Editing a minibinder against an SseB N-terminal domain protein

The target was a bacterial SseB protein N-terminal domain-containing protein: MGLFNKILNKKQDAQPLMQNNTEDPIENIDGISLLDRHEKGLLDDNSFLRSFGKVKVYYSTPFGDYKDGGSKLFVLPAHNKTAYLPVFTSSARAMEFYEKVGRIGFIIMENSFVSFLTSTKIMNEGNSPIKMGAVIDPGYYGVTIDADILDTVINIMK

The starting design was an 86-residue minibinder: SRRRIVRDFDGVRVSVSIRSLTRRRLTLDVTVTNRTGRRVDFASNINLIYRDEDGRDTVTFRVYVRGLRDGETYRYTQRVRIRRVR

Predicted complex (target, then binder):
Amino acid sequence: MGLFNKILNKKQDAQPLMQNNTEDPIENIDGISLLDRHEKGLLDDNSFLRSFGKVKVYYSTPFGDYKDGGSKLFVLPAHNKTAYLPVFTSSARAMEFYEKVGRIGFIIMENSFVSFLTSTKIMNEGNSPIKMGAVIDPGYYGVTIDADILDTVINIMK
Amino acid sequence: SRRRIVRDFDGVRVSVSIRSLTRRRLTLDVTVTNRTGRRVDFASNINLIYRDEDGRDTVTFRVYVRGLRDGETYRYTQRVRIRRVR
């Protein structure tokens, strides 16, 4: 449901003329290529999830300093007392997002997407009043994974 | 005798001192130290309060460091244009 509900915020119809450049070995899987193919219907959901679990993603801590001098939770709203943790295919996209929403100081960490989701699941097992899913590249692809399907998605990714 | 401002963000320490101040420019010495336990990129907007002949004013400037290893300190000089107001 949330995973398959793409936010229509893709780049213009112009495809980059620059070639996709040969990536380094398997651990440098091109997440943008997977997102593009999935968006175009060339990759089914399970195949997308299986491959994307190995993609290196970038993210920050969820709680941070806001430009007004206070602190806030830098998440996107979802349904039923849930929210989305933003996660990005590049450090540049992460930086762009947090600067636009007024965060005044933040680190950017990297990990595999499946490790990120596993950490999110563990955080949800606490007594948090809001359960977290994920949104990949908000403002671009905007692929969502709702909090209630994290176990299923992680099982697909191994 | 230089004034130094220190801020901590999630285990990254930013230290800023004023090297010089002219009517049009602040020259700043910036250090960024990563004590997070992991390799990170870092971004911040720093509000700096300073004094000149017209009194107190503020300036905001960006600090960005890529690929900062745990325990590593990155140092650089940043110049910030300032404008007279009022």

The site centred on a target strand running from G105 to E110, flanked by loop residues T61, R103 and I104 and helical residues S91, M95 and E99. The binder's fourth strand paired with this edge, its D41, A43 and N45 making backbone hydrogen bonds to target I108, F106 and I104, respectively. Binder D10, V12, T36 and V40 gathered around target I107, while binder R62 and Y64 reached target E99 and M95.

All structures and binding outcomes described here were computed, and none was measured. Each round made one edit to the working design, the best sequence found up to then, and was judged against it.

Round 1. S44V replaced a serine in the binder's fourth strand that only grazed target I104 and G105. Predicted binding was essentially unchanged, and the starting sequence remained the working design. The valine packed against both target residues, and binder R62 added packing on target E99, but binder T36 lost its contact with target I107. Valine suits a strand and a nonpolar neighbour, so these small gains and losses may simply have cancelled.

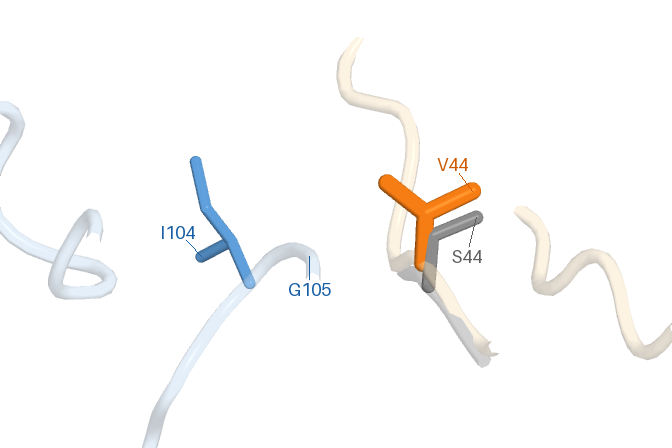
S44V beside target I104 and G105, with the old side chain in gray, the new one in orange and target residues in blue. The close-ups each come from a single predicted structure, whose polar contacts are dashed; the discussion ignores those that don't recur across predictions.

Round 2. V12S put a small polar side chain in the binder's second strand, where valine had packed against target I107. The edit was predicted to weaken binding severely and was dropped. The variant could not be placed on the target with confidence, leaving no new contacts to interpret. Valine probably helped bury the isoleucine, something a shorter side chain with a hydroxyl would do poorly, and it may also have steadied its own strand.

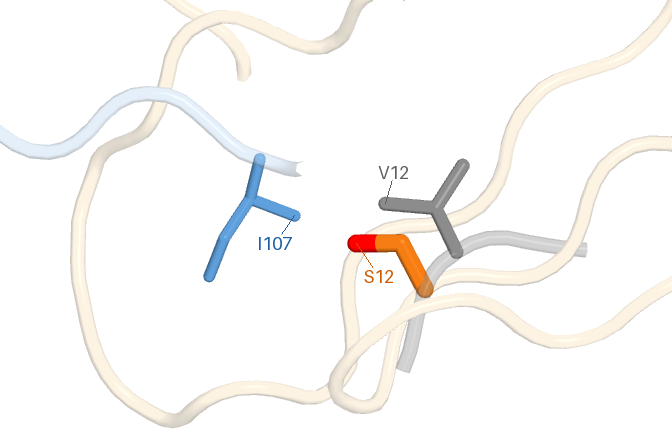
V12S and target I107.

Round 3. R38Q changed a binder loop arginine that lay against target M109 and hydrogen-bonded to the backbone of target E110. Predicted affinity rose, and this variant became the working design. Glutamine kept the packing on M109 but gave up the hydrogen bond, so its own contacts did not explain the gain. Possibly a shorter, neutral side chain sat more comfortably beside the methionine in this arginine-rich loop.

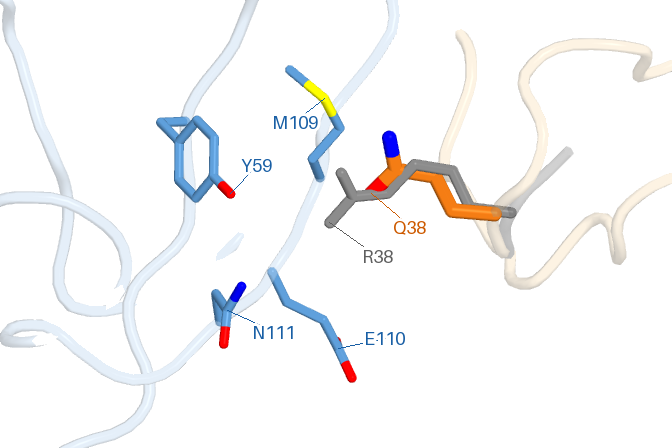
R38Q with target Y59, M109, E110 and N111.

Round 4. F9I exchanged the aromatic ring in the binder's first strand, which rested on target I104 and G105, for a branched aliphatic group. The variant was expected to bind about as well as the working design and was not adopted. Isoleucine touched only G105. Elsewhere, a salt bridge that binder R7 made with target D65 in the working design disappeared, as did the packing of binder F42 on target F106. Apparently the interface could absorb these changes, and position 9 did not require a ring.

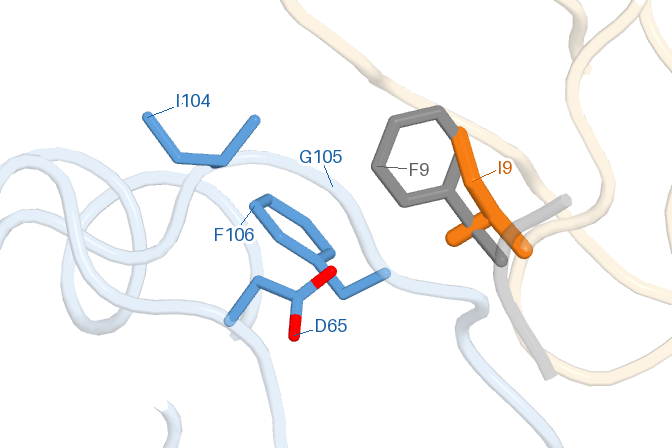
F9I with target D65, I104, G105 and F106.

Round 5. V12S was tried again, now alongside Q38, removing the binder valine that sat against target I107. The result was a far poorer predicted binder, and V12 stayed. Once more, no reliable bound arrangement emerged. Seeing this with either arginine or glutamine at binder position 38 supported the inference that the valine's nonpolar bulk mattered in its own right.

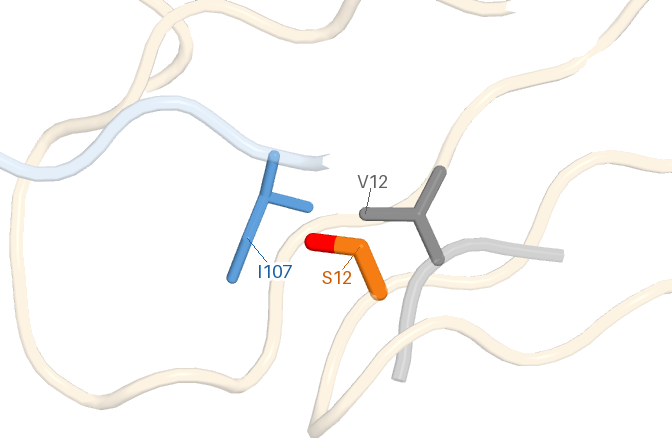
V12S next to target I107, in the binder carrying Q38.

Round 6. D10H altered a binder loop aspartate that hydrogen-bonded to target T61, formed a salt bridge with target R103 and packed against target T61 and I107. Predicted affinity fell sharply, so the edit was discarded. The modelled complex was too uncertain to show what histidine touched. A bulkier, largely neutral ring could not supply the negative charge that paired with R103, and it probably fitted poorly where the compact carboxylate had reached T61.

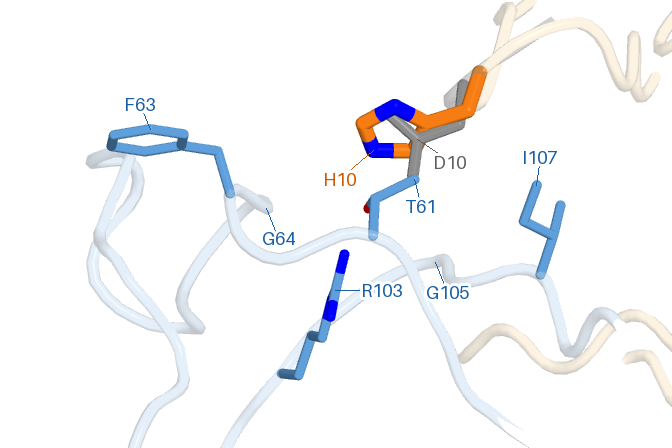
D10H among target T61, F63, G64, R103, G105 and I107.

Round 7. S44I placed a larger branched side chain at the binder serine that brushed target I104 and G105. This was predicted to diminish binding greatly, and the serine was retained. Isoleucine packed on G105, without the I104 contact that valine had made. Since valine had been tolerated, though in the starting sequence, the extra carbon may have exceeded the room between the paired strands. The contacts alone did not account for so large a loss.

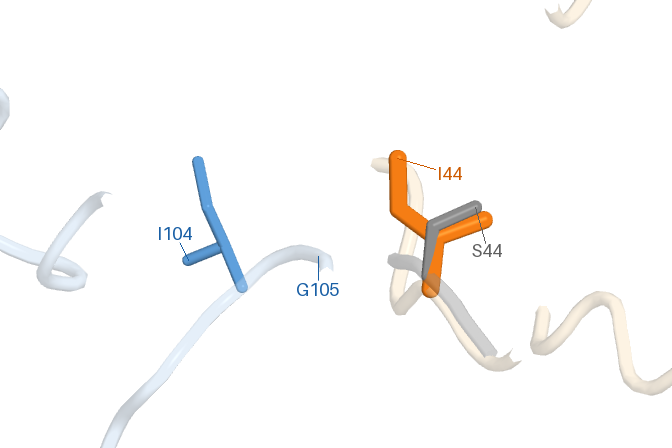
S44I beside target I104 and G105.

Round 8. D41N swapped a carboxylate for an amide in the binder's fourth strand. The aspartate hydrogen-bonded to target S91, packed against target M95 and I108, and paired its backbone with that of I108. The variant was expected to be a much weaker binder and was set aside. Asparagine preserved only the backbone hydrogen bond. The two side chains are almost the same size, which suggested that the charge, or the carboxylate's strength as a hydrogen-bond acceptor for S91, held this residue in place.

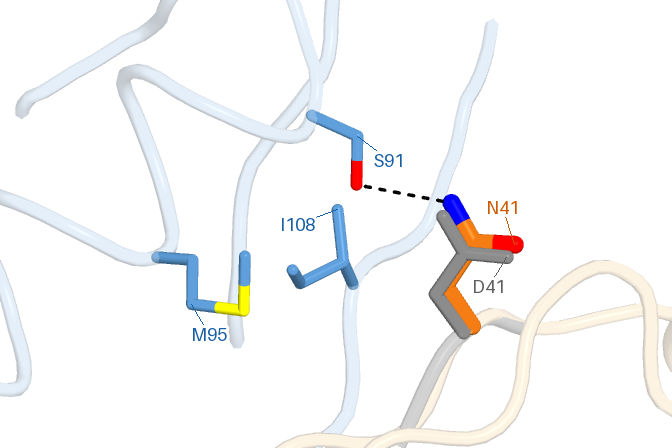
D41N with target S91, M95 and I108.

Round 9. F42N substituted a small polar residue for the binder phenylalanine that packed on target F106, midway along the paired strand. A large drop in predicted affinity followed, and F42 was kept. No trustworthy binding geometry was found. The contact with F106 had also vanished in round 4 at little cost, so its loss was probably not the whole explanation. The ring may additionally have supported the binder's fold, and asparagine is generally less favourable in a strand.

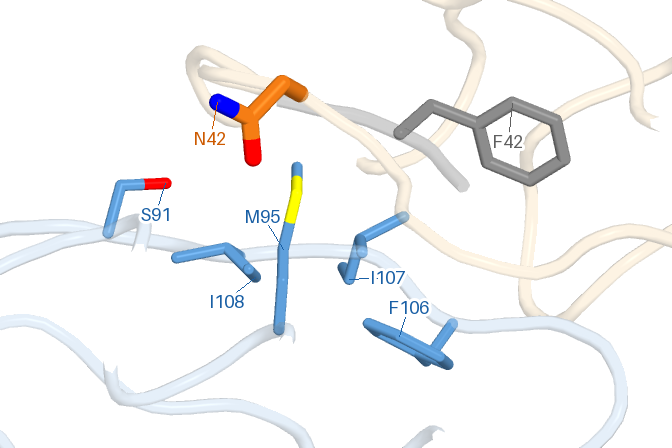
F42N, with the variant laid onto the earlier design's pose, near target S91, M95, F106, I107 and I108.

Round 10. D41Y introduced an aromatic ring where the binder's aspartate met target S91, M95 and I108. It was predicted to weaken binding drastically and went no further. The position of the binder on the target became uncertain. Tyrosine might have suited the nearby methionine and isoleucine, but like asparagine it lacked the carboxylate, and its bulk may also have crowded the strand pairing.

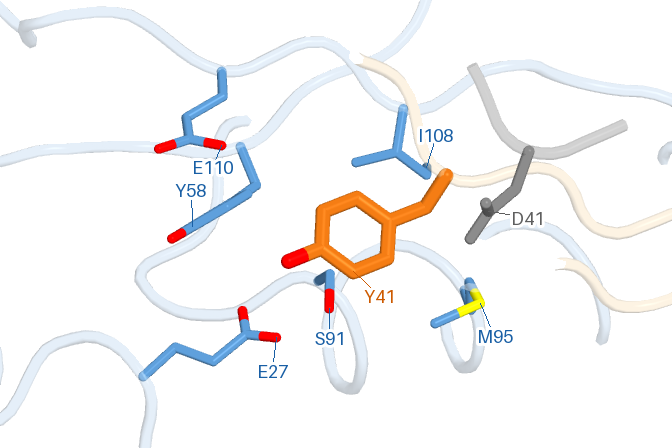
D41Y with target E27, Y58, S91, M95, I108 and E110.

Round 11. F9Y added a hydroxyl to the binder ring lying over target I104 and G105. Predicted affinity hardly moved, and the working design stayed as it was. Tyrosine contacted G105 but not I104, and the salt bridge between binder R7 and target D65 was again lost. Together with F9I, this suggested that several sizeable side chains could cover the glycine, and that neither lost contact contributed much.

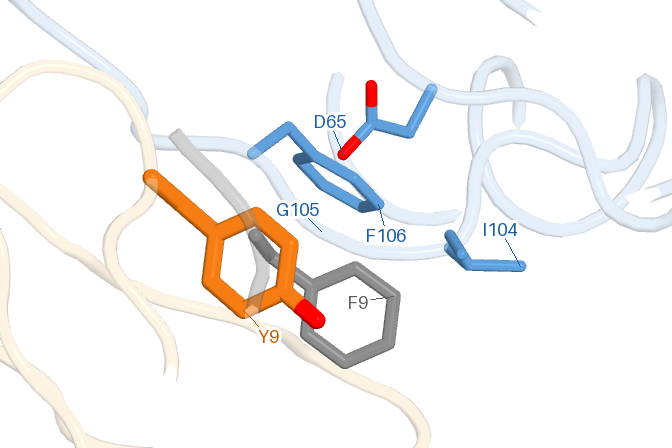
F9Y with target D65, I104, G105 and F106.

Round 12. S44D brought a negative charge to the binder position where serine lightly touched target I104 and G105. The variant was a much poorer predicted binder and was not carried forward. Aspartate packed on G105, binder F9 gained contacts with target F106 and I107, and binder N45 packed on target I104. However, binder D10 lost its hydrogen bond and packing with target T61 and its salt bridge with target R103. An unpartnered charge in this close space probably shifted the interface, and the added packing seemed not to compensate for the lost polar contacts.

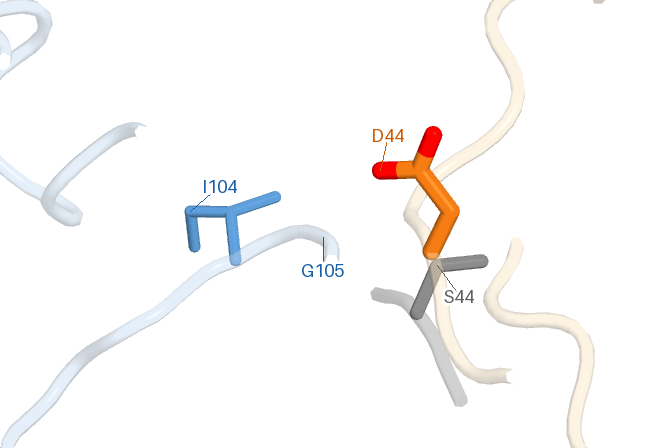
S44D beside target I104 and G105.

Round 13. S44T kept the hydroxyl and added a methyl group to the binder serine skirting target I104 and G105. Predicted affinity fell, though less steeply than with isoleucine or aspartate, and S44 remained. Threonine made a hydrogen bond to the backbone of G105, which evidently brought no net benefit. Size alone could not explain this, because valine is similar in shape. Perhaps a branched residue was tolerated here only when it was small and wholly nonpolar, although valine had been tested before R38Q.

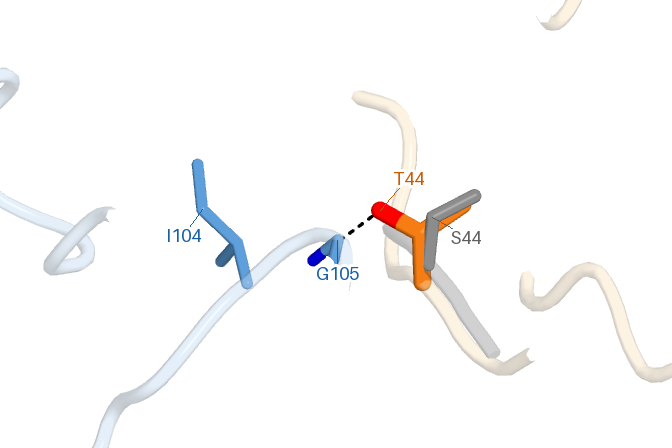
S44T beside target I104 and G105.

Round 14. Q38H replaced the binder's loop glutamine, which packed on target M109, with histidine. The variant was expected to be a weaker binder, so Q38 was retained. Histidine made only glancing contact with the methionine. Its rigid ring probably could not follow that surface as a flexible side chain did. Removing the original arginine's charge was therefore unlikely to be all that glutamine offered.

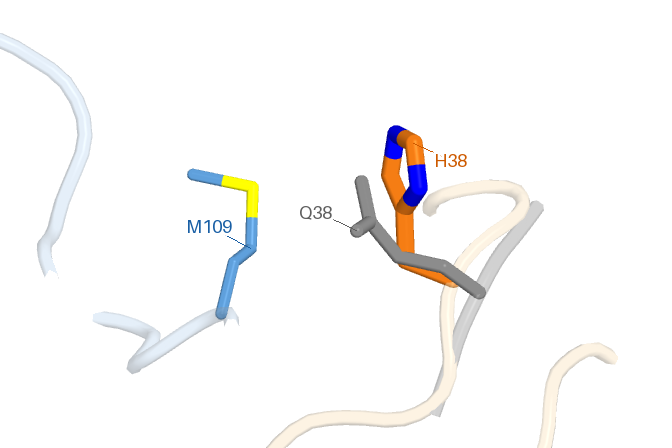
Q38H and target M109.

Round 15. R39E reversed the charge of a binder loop arginine that, in the working design, formed a salt bridge with target E110. The edit was predicted to diminish binding and was rejected. The salt bridge disappeared, and the glutamate merely skimmed target I108. The likely reason was electrostatic, since an attractive pair had been replaced by neighbouring negative charges.

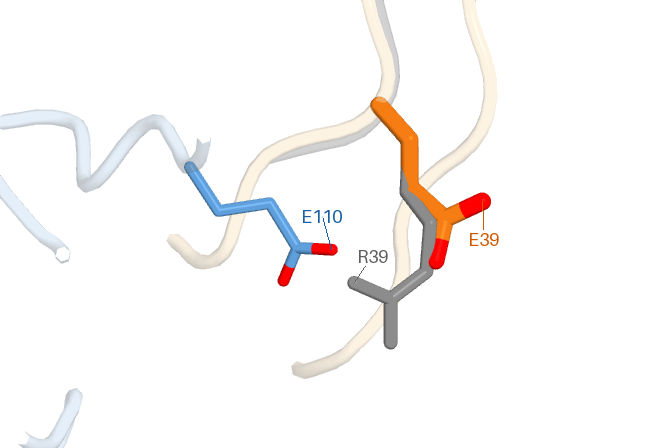
R39E and target E110.

Round 16. N45T changed a residue in the binder's fourth strand whose backbone hydrogen-bonded to that of target I104. This was predicted to strengthen binding, and the variant, now carrying both R38Q and N45T, became the working design. Threonine made the same backbone bond and no new contact, so the benefit may have been conformational. Its branched side chain favours an extended backbone more than asparagine does, which could have steadied this end of the pairing.

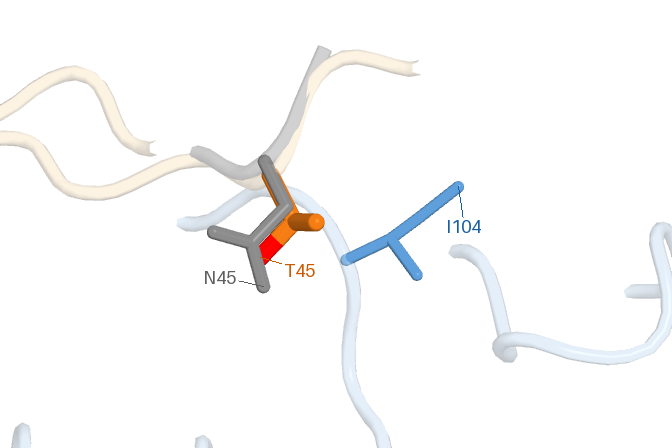
N45T and target I104.

Round 17. D41S shortened the binder side chain that hydrogen-bonded to target S91 and lay against target M95 and I108. Predicted affinity dropped steeply, and the aspartate stayed. Serine retained the backbone bond and packing with I108 but reached neither S91 nor M95, and binder R39 lost its salt bridge with target E110. Smaller, similar-sized and larger neutral replacements had all fared badly, pointing to the carboxylate as the important feature.

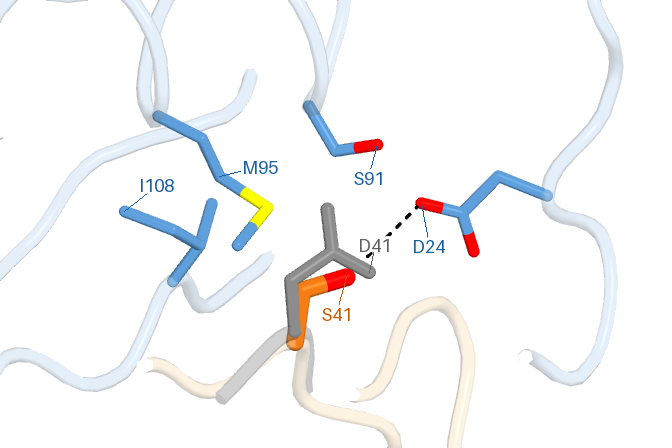
D41S, with the old binder laid onto the new pose, near target D24, S91, M95 and I108.

Round 18. V40L lengthened a binder loop residue that packed against target I107. The variant was a poorer predicted binder, and V40 was kept. Leucine still packed on I107, so the contacts offered no clear explanation. Valine's compact shape may have fitted better among the other binder residues around that isoleucine, or better guided the chain into the adjoining strand.

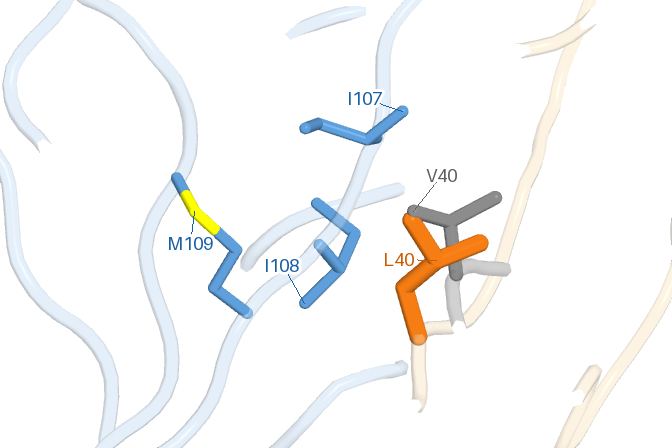
V40L with target I107, I108 and M109.

The best design overall came from round 16 and carried R38Q and N45T. It had a confidently modelled interface and was predicted to bind much more strongly than the starting design.

Final sequence: SRRRIVRDFDGVRVSVSIRSLTRRRLTLDVTVTNRTGQRVDFASTINLIYRDEDGRDTVTFRVYVRGLRDGETYRYTQRVRIRRVR

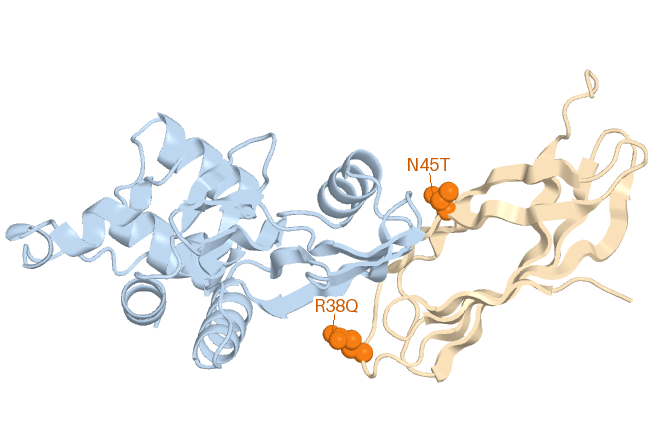
The whole final complex, with the target in pale blue, the binder in pale orange and the side chains that differ from the start as orange spheres.

For this target, the predictions favoured a binder strand paired along target I104 to I108 through binder positions 41, 43 and 45, with threonine preferred to asparagine at 45. They favoured nonpolar support around it, with binder V12 and V40 against target I107 and binder F42 by target F106. Charged residues appeared to secure the flanks: binder D10 at target T61 and R103, binder D41 at target S91, and binder R39 at target E110. Over target M109, glutamine was the best side chain tried at binder position 38. Binder R62 and Y64 both met target E99 in the final model, but were never varied.

Binder position 9 was the most forgiving, accepting phenylalanine, tyrosine or isoleucine, while position 44 tolerated only serine or valine among those tried. The predictions argued against removing either aspartate, putting small polar residues at binder 12 or 42, lengthening binder V40, or placing extra bulk or a negative charge opposite target G105 at binder 44. Added contacts were an unreliable guide, and the favoured edits refined residues along the existing interface while leaving its charged anchors intact.